# A nanobody against a helix-turn-helix protein, side chain by side chain

Let's begin with a glutamate near the end of the target's chain, where our starting nanobody gathered much of its CDR2 loop. The target was a helix-turn-helix domain-containing protein from Desulfovibrionaceae. All structures and binding outcomes here were computed, and none was checked by experiment.

The target's sequence: NMRAGTVKQCLFGSALVNIRESLQISQYQLAKRTGIAEEYLNKLENSKREPKARMIIRLGRGLGVSPGDLLNEMDRLMRLEEDE

The starting nanobody: EVQLVESGGGVVQPGGSLRLSCAASGFTIDHYILYWYRQAAGIERELIARITKFGRTKYVDSVKGRFTISRDNSENTMYLQMNSLRAEDTGLYYCAARGWAPGGSGSVNYWGQGTLVTVSS

Here is the predicted structure of the unmutated complex.
């Protein structure tokens, strides 16, 4: 079984961390900008929750990037994990 | 404050082995793609291995079968096991952690300072 992690952990959390840290924005600052509770951001980043589309839009706006940047980064990470 | 520090370099004979370590401080490696690069004198820095969050690896052809990249997120450390070393493996070895860059082309978020590997007969 090549897919030891077939129970999907959401890579959105890693995409969010990668973008947020690359822009030098803290969880606290992102929470403040978006109105999203810092606890909820932490759950997203630790893959405890999958965001709905409206949340992805809010996060992109709070980071100052396209919401598509979040999805493209998630897709990039997924491809790297799946590619042989 | 934020650092990657390589260690484990040294002088070895051809055919020998070394294990390099890359310890991170000031951030956690968990979400990052991690890389080893090397630079021989007079040559541009060369990517030689990468490892993803869940352990998928890729290597350049010249090191396949001889080098193994690994990560230990609980120790916040990445490793490079180098076996069957050759003179052409001589160079300065850097670790790197890569995050996100606008437009999708990679930029390296954090670099180490390098550890020297010399393979001499």
């Amino acid at each position: 079984n090549m897919r030891a992690g077939t129970v999907k952990q959401c890579l959105f959390g890693s995409a969010l961390v990668n973008i947020r840290e690359s822009l030098q924005i803290s969880q606290y600052q992102l929470a403040k900008r978006t109105g999203i509770a810092e606890e909820y951001l932490n759950k997203l980043e630790n893959s405890k929750r999958e965001p709905k589309a409206r949340m992805i839009i809010r996060l992109g706006r709070g980071l100052g990037v396209s919401p598509g940047d979040l999805l493209n980064e998630m897709d990039r990470l997924m491809r790297l994990e799946e590619d042989e | 404050e934020v650092q990657l520090v390589e260690s484990g370099g040294g002088v070895v004979q051809p055919g020998g082995s070394l294990r390099l370590s890359c310890a991170a401080s000031g951030f956690t490696i968990d979400h990052y793609i991690l890389y080893w690069y090397r630079q021989a004198a007079g040559i541009e820095r060369e990517l030689i291995a990468r490892i993803t969050k869940f352990g998928r690896t890729k290597y350049v052809d010249s090191v396949k079968g001889r080098f193994t990249i690994s990560r230990d997120n609980s120790e916040n450390t990445m490793y490079l096991q180098m076996n069957s070393l050759r003179a052409e493996d001589t160079g300065l070895y850097y670790c790197a952690a890569r995050g996100w860059a606008p437009g999708g082309s990679g930029s390296v978020n954090y670099w180490g300072q390098g550890t020297l590997v010399t393979v001499s007969s």

Numbering runs straight along each chain, with no antibody scheme. That glutamate was Glu81, and the binder's Thr52, Lys53, Phe54 and Arg56 all hydrogen-bonded to it. In CDR1, His31 met the target's Ser14 and Val17, Tyr32 its Glu21, and Ile33 its Leu77 and Leu80. In CDR3, Trp100 lay against the target's Asn18, Ile19, Leu23, Val65, Asp69 and Glu73.

Each step put mutations into the best binder so far, which I'll call the template, and was judged against it.

## CDR3 and CDR2 at the interface

Grafting G99N onto the starting template greatly loosened its predicted grip. The binder's Gly99, in CDR3, had only grazed the target's Asn18, Ser22 and Arg76, and with asparagine there, no convincing complex emerged. Perhaps a side chain had no room, or the loop needed glycine's backbone freedom.

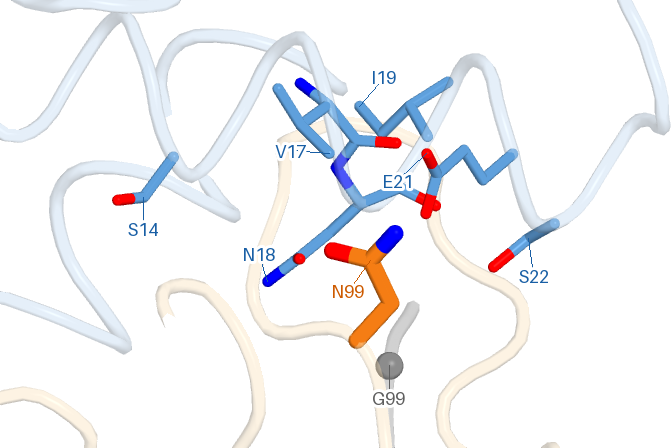
G99N laid onto the template's pose, with the old residue in gray, the new in orange, and target residues including Asn18 and Ser22 in blue. The close-ups each come from a single predicted structure, whose polar contacts are dashed; the text counts only contacts that most of the models share.

The thing to know about F54I+R56G is that it weakened the modelled interaction. In CDR2, Phe54 had rested on the target's Leu11 and Glu81; isoleucine touched Gln9 and Glu81 and lost the backbone hydrogen bond. Glycine gave up Arg56's hold on target Glu81 and its salt bridge to Glu84. A new bond from the binder's Arg50 to the backbone of target Leu80 apparently didn't compensate.

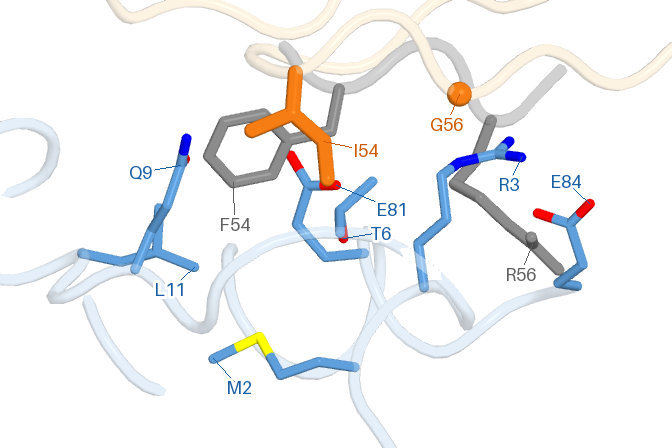
F54I+R56G beside the target's Gln9, Leu11, Glu81 and Glu84.

When R50Y+K58E was introduced, the predicted complex was far weaker. In CDR2, Arg50 had brushed target Leu80, while Lys58 formed a salt bridge with target Asp83. The variant couldn't be placed reliably. Putting an acid opposite an acid was a plausible cause, though the tyrosine may have contributed.

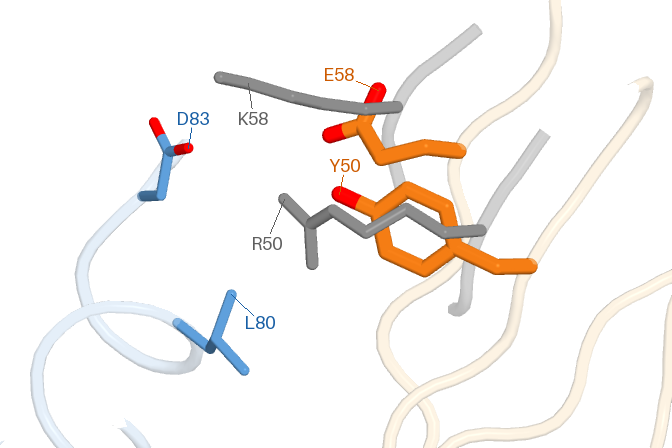
R50Y+K58E beside the target's Leu80 and Asp83.

Per the model, K53Y+R56N probably lowered affinity a great deal. The binder's Lys53 had hydrogen-bonded to target Ser14 and, through its backbone, Glu81, while Arg56 paired with target Glu84. With no trustworthy structure for the variant, crowding by the ring and loss of positive charge both remained possibilities.

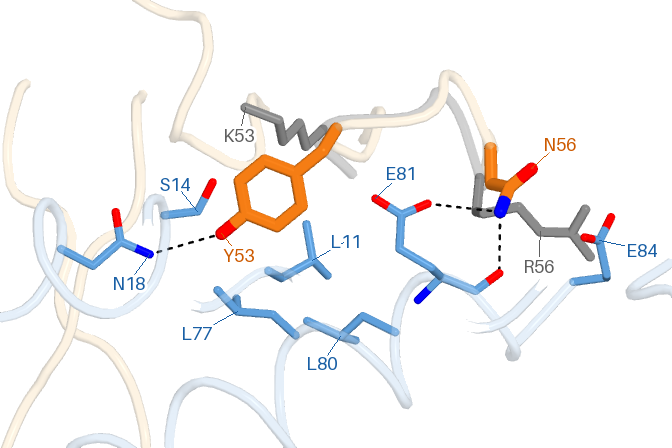
K53Y+R56N near the target's Ser14, Glu81 and Glu84.

## The CDR3 tryptophan

Predicted binding after W100Y was sharply reduced. The binder's Trp100 had stretched from the target's Ile19 and Leu23 to Val65 and Glu73, with a backbone hydrogen bond to Ser22. The tyrosine variant found no dependable position, suggesting that a smaller aromatic ring couldn't cover this patch.

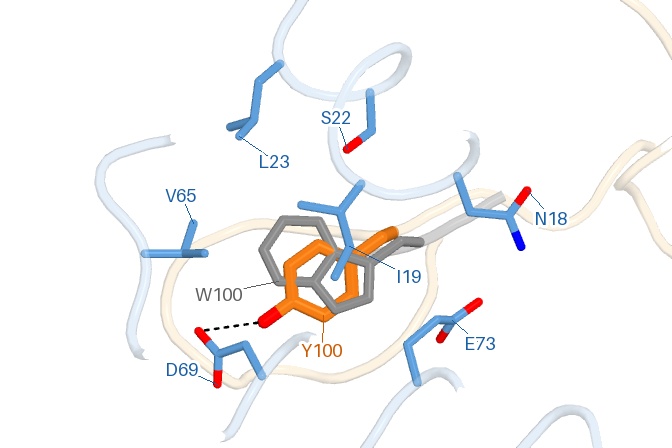
W100Y among the target's Ile19, Leu23, Val65, Asp69 and Glu73.

Adding R56E+W100P to the template also badly loosened its computed grip, leaving the binding arrangement uncertain. Glutamate reversed the charge facing target Glu84. Proline removed the indole ring and would have constrained the CDR3 backbone. Either change could have been enough.

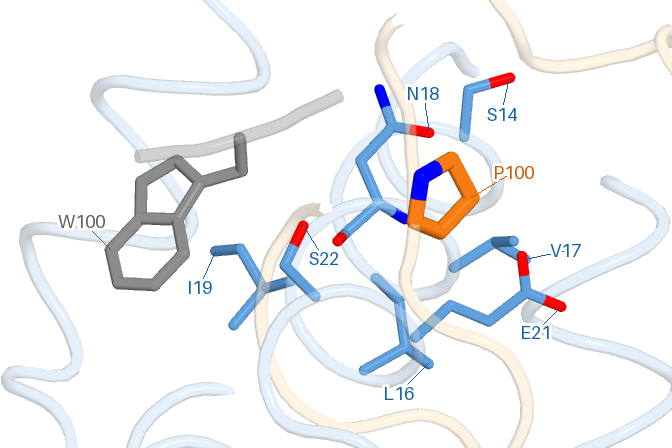
W100P laid onto the template's pose, near the target's Asn18, Ile19 and Ser22.

## CDR1 and the target's Glu21

The thing to know about Y32R is that it strengthened the predicted interaction. The binder's Tyr32 had hydrogen-bonded to target Glu21; arginine made a salt bridge there and leaned against Asn18. A long, positive side chain seemed well suited to that acid. Elsewhere, the binder's Arg98 gained a salt bridge to target Glu73 and contact with Leu80, while Trp100 let go of target Asn18. This design became the template.

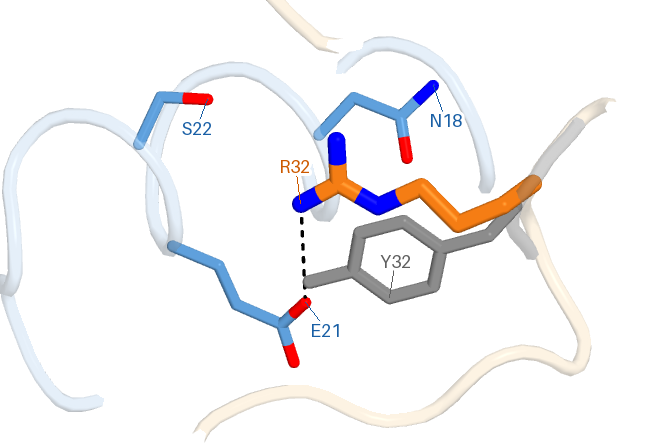
Y32R facing the target's Asn18, Glu21 and Ser22.

## Edges and contact points across the loops

When S105T was introduced, the modelled complex was essentially no different. Ser105, in CDR3, had just skimmed target Arg76, and threonine made no lasting contact, so its extra methyl group presumably had nothing to engage. The template kept serine.

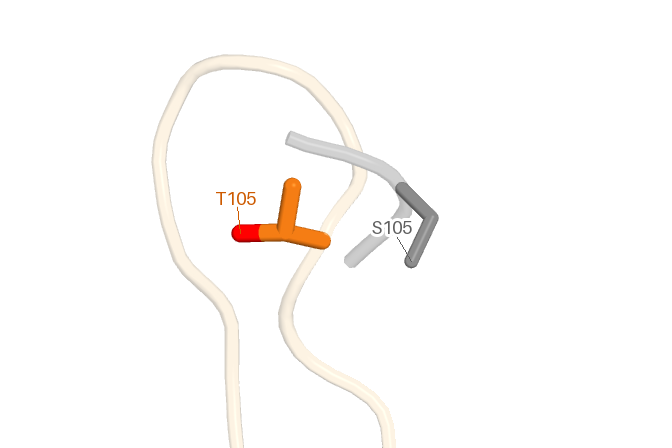
S105T, with no target residue near enough to be drawn.

According to the model, F54K+G106K probably lowered affinity. In this template, the binder's Phe54 nestled against the target's Met2, Val7, Leu11 and Glu81. Lysine held on to Glu81 and hydrogen-bonded to Gln9, but lost the hydrophobic partners. In CDR3, Lys106 found no stable partner where glycine had grazed target Glu73 and Arg76. Lost ring packing was a likely cost, although the mutations weren't separated.

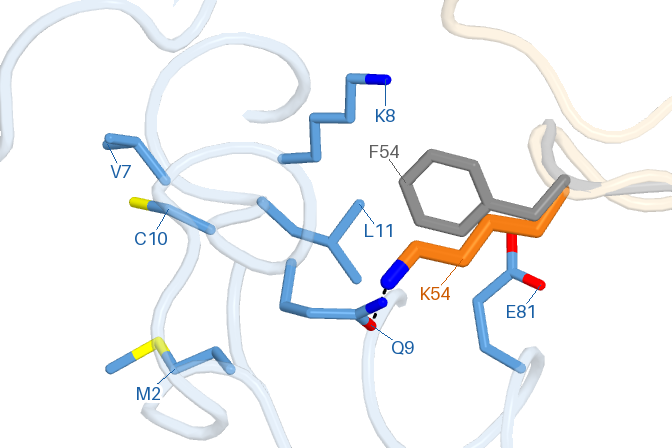
F54K near the target's Met2, Val7, Gln9, Leu11 and Glu81.

Computed binding after I33F+W100M fell steeply, and no reliable complex was found. The binder's Ile33 had fitted against target Leu77 and Leu80, where phenylalanine may have been too bulky. Methionine, meanwhile, offered a thin, flexible chain where tryptophan had laid a broad face on target Ile19 and Leu23.

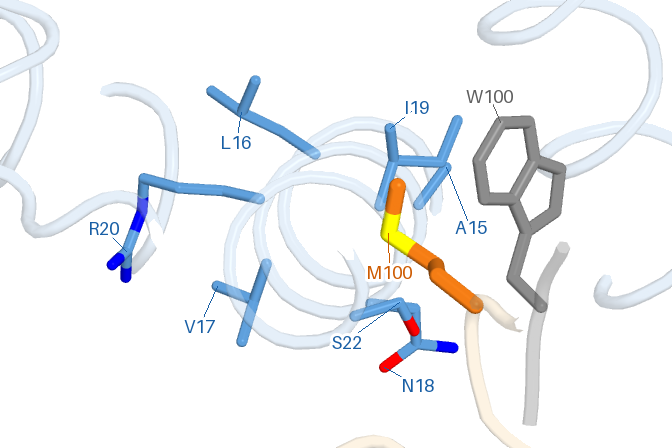
W100M laid onto the template's pose, beside the target's Asn18, Ile19 and Ser22.

Grafting R56K onto the template left its predicted grip about the same. The binder's Arg56 had formed a salt bridge with target Glu84, and lysine settled against Asp83 instead. Either positive side chain seemed acceptable beside this acidic tail, and arginine stayed.

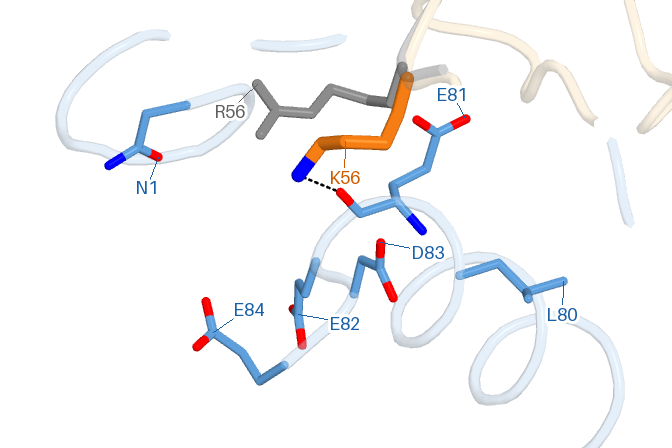
R56K alongside the target's Glu81, Asp83 and Glu84.

## CDR1 and its neighbors against the helices

What to know about H31Y+R32H is that it greatly weakened the modelled interaction. The binder's Tyr31 still touched target Ser14 and Val17, but hydrogen-bonded to Asn46 in place of Ser14. Its neighbor His32, shorter than arginine and mostly neutral, hardly reached target Asn18 or Glu21. The missing salt bridge could explain much of this, though both mutations remained suspects.

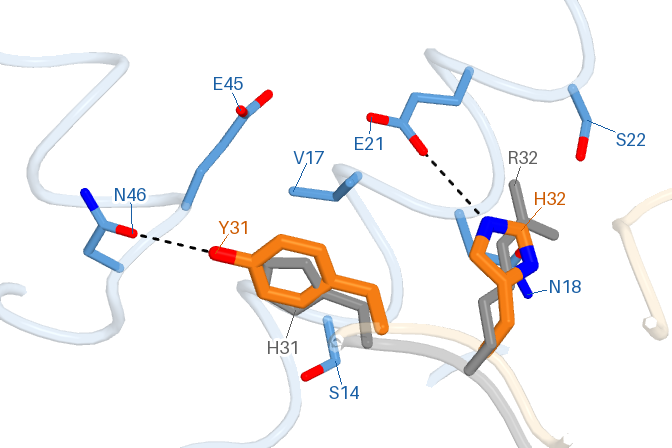
H31Y+R32H opposite the target's Ser14, Val17, Asn18, Glu21 and Asn46.

When T28K+I33V went in, the predicted complex was tighter. The binder's Thr28 had only brushed target Glu21, and lysine made no persistent contact. Val33 kept target Leu80 but lost isoleucine's contact with Leu77. These contacts didn't explain the gain, though extra positive charge may have suited an acidic surface. Both mutations entered the template.

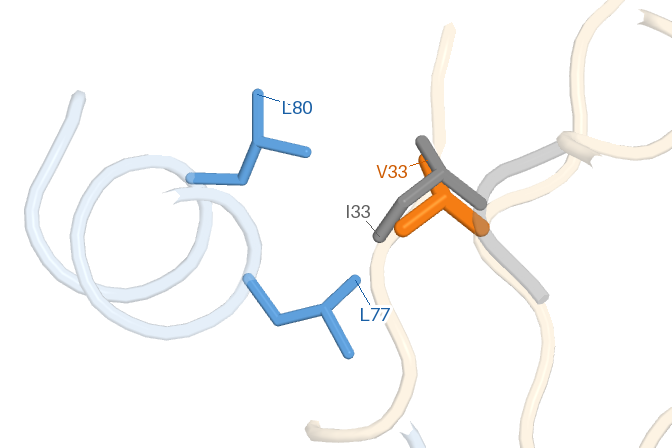
I33V beside the target's Leu77 and Leu80.

Per the model, K53V+Y110K probably boosted affinity. In CDR2, Val53 traded lysine's hydrogen bond to target Ser14 for packing against Leu11, and kept the backbone bond to Glu81. In CDR3, Tyr110 had skimmed target Glu21 and Ser22, and lysine engaged nothing consistently. A small hydrophobic group beside a leucine made chemical sense, but the credit belonged to the pair, and both were carried forward.

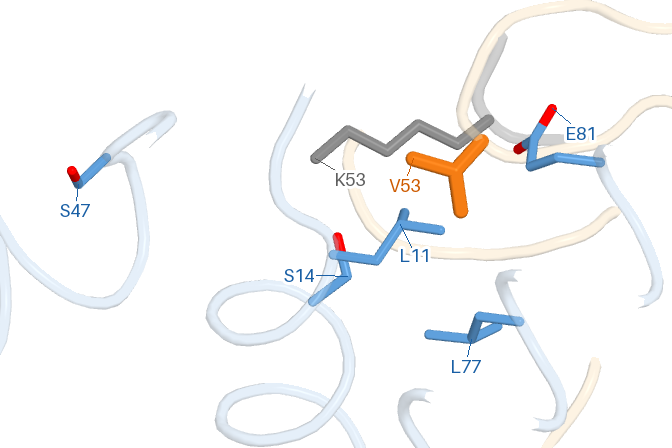
K53V near the target's Leu11, Ser14 and Glu81.

Expected binding after H31Q was reduced. The binder's His31 had lain against target Ser14 and Val17, hydrogen-bonding to Ser14 and Asn46. Gln31 made hydrogen bonds with target Ser14, Asn46 and the backbone of Glu45, but the packing vanished, as did Arg32's contact with target Asn18. Even with new bonds from CDR3 to target Ser22, the ring's fit appeared to be worth more.

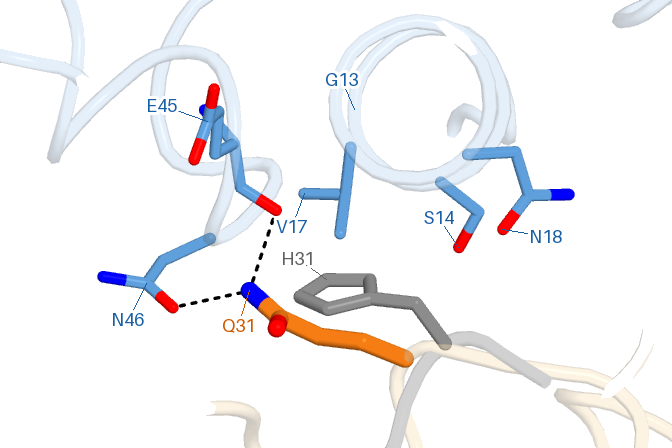
H31Q among the target's Ser14, Val17, Glu45 and Asn46.

## Aromatic and charged contacts across the site

Grafting W100Y onto this newer template severely loosened its predicted grip. This time the tyrosine could be placed: it touched target Ile19 and Asp69, and hydrogen-bonded to Asp69 and, through its backbone, Ser22. But tryptophan's contacts with Leu23 and Glu73 were gone. Added polar bonds seemed a poor exchange for the larger ring's coverage.

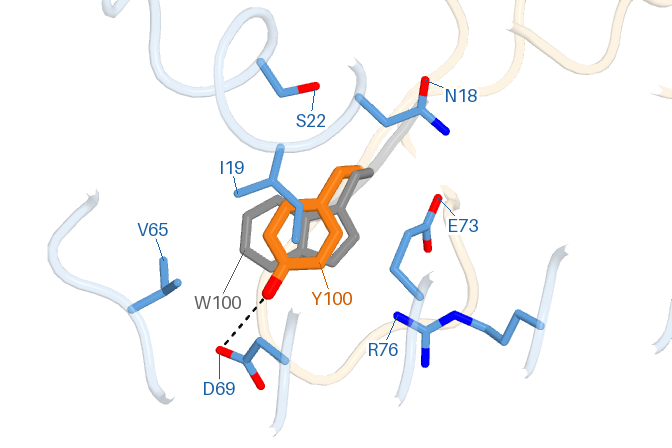
W100Y near the target's Ile19, Ser22, Asp69 and Glu73.

The point about R32F+V33I is that it weakened the computed interaction. The binder's Phe32 still rested on target Asn18 but couldn't form a salt bridge with Glu21, and Arg98 lost its bridge to target Glu73. Ile33 regained target Leu77. Lost charge pairing was a reasonable explanation, although this step also undid part of an earlier favorable pair.

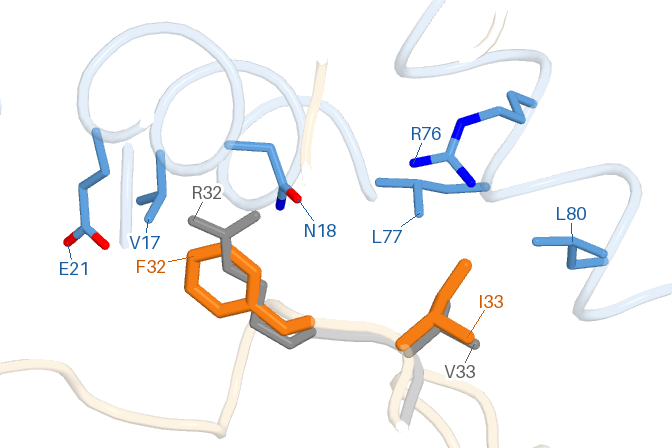
R32F+V33I facing the target's Asn18, Glu21, Leu77 and Leu80.

When F27L+R56K was introduced, the modelled complex was weaker. In CDR1, Phe27 had scarcely met target Glu21, and leucine had no regular partner. The binder's Lys56 held target Glu81 but lacked the salt bridge to Glu84. Since R56K alone had been neutral on an earlier template, Phe27 may have helped shape its loop, but the contacts didn't settle that.

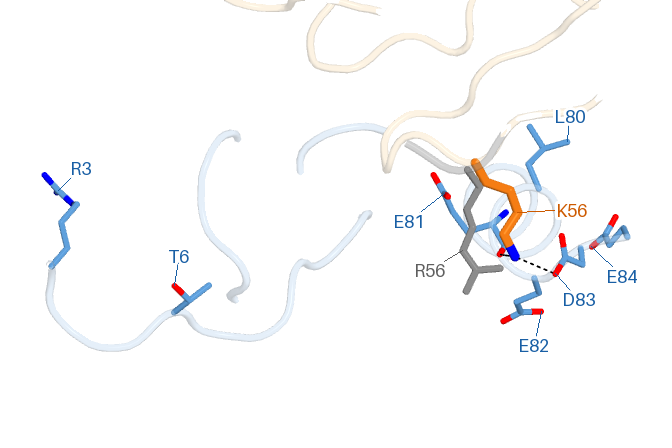
R56K beside the target's Glu81, Asp83 and Glu84.

By the model's account, W100K probably cut affinity drastically, and it yielded no credible bound structure. The binder's Trp100 had covered the target's Ile19, Ser22, Leu23, Asp69 and Glu73. Despite those nearby acids, a positive charge apparently couldn't stand in for the indole.

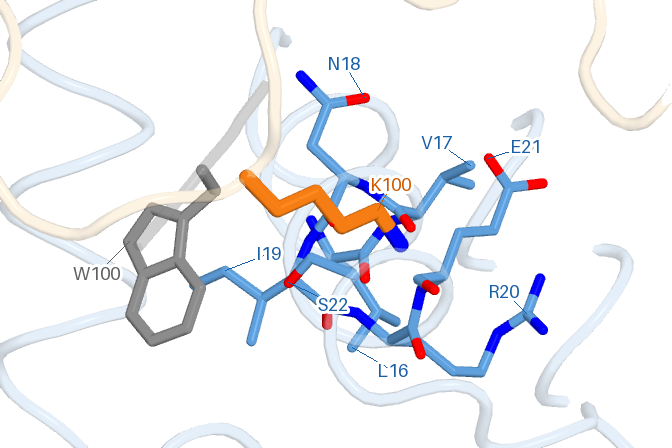
W100K laid onto the template's pose, near the target's Ile19, Glu21 and Ser22.

## The whole interface

The best design carried T28K+Y32R+I33V+K53V+Y110K. It was predicted to bind far better than the starting nanobody, with a confidently modelled interface.

Its sequence: EVQLVESGGGVVQPGGSLRLSCAASGFKIDHRVLYWYRQAAGIERELIARITVFGRTKYVDSVKGRFTISRDNSENTMYLQMNSLRAEDTGLYYCAARGWAPGGSGSVNKWGQGTLVTVSS

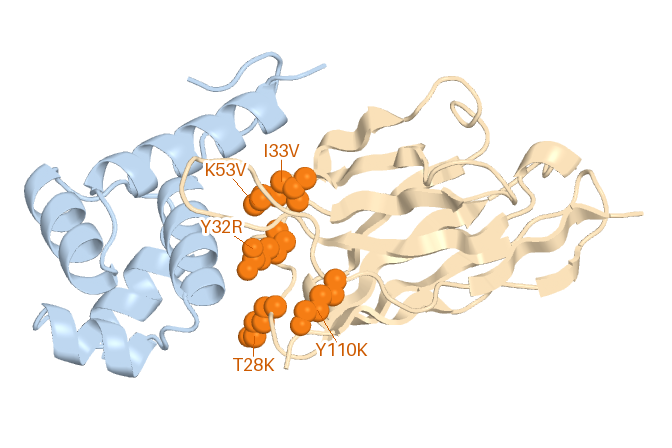
The final complex, with the target in pale blue, the binder in pale orange, and side chains that differ from the start as orange spheres.

So what did this target want from a binder? Most consistently, the predictions favored tryptophan at binder position 100, spread across the target's Ile19, Leu23, Asp69 and Glu73, with glycine kept at binder position 99. In CDR1, they favored His31 against target Ser14 and Val17, and Arg32 paired with target Glu21, the only gain traced to a single mutation.

They also favored modest hydrophobic side chains facing the target's leucines: the binder's Val33 at Leu80 and its Val53 at Leu11, alongside the ring of its Phe54. Remember, though, that each valine arrived with a peripheral lysine. The best design's CDR2 held target Glu81 through Thr52 and backbone hydrogen bonds, and offered Arg50, Arg56 and Lys58 to the target's Asp83 and Glu84. In CDR3, Arg98 paired with target Glu73.

The predictions disfavored replacing the tryptophan, and disfavored combinations that removed the charge at binder position 32 or put acids opposite the acidic tail. They also warned against giving up a well-seated ring for extra hydrogen bonds, a trade that lowered predicted binding at both His31 and Trp100 of the binder.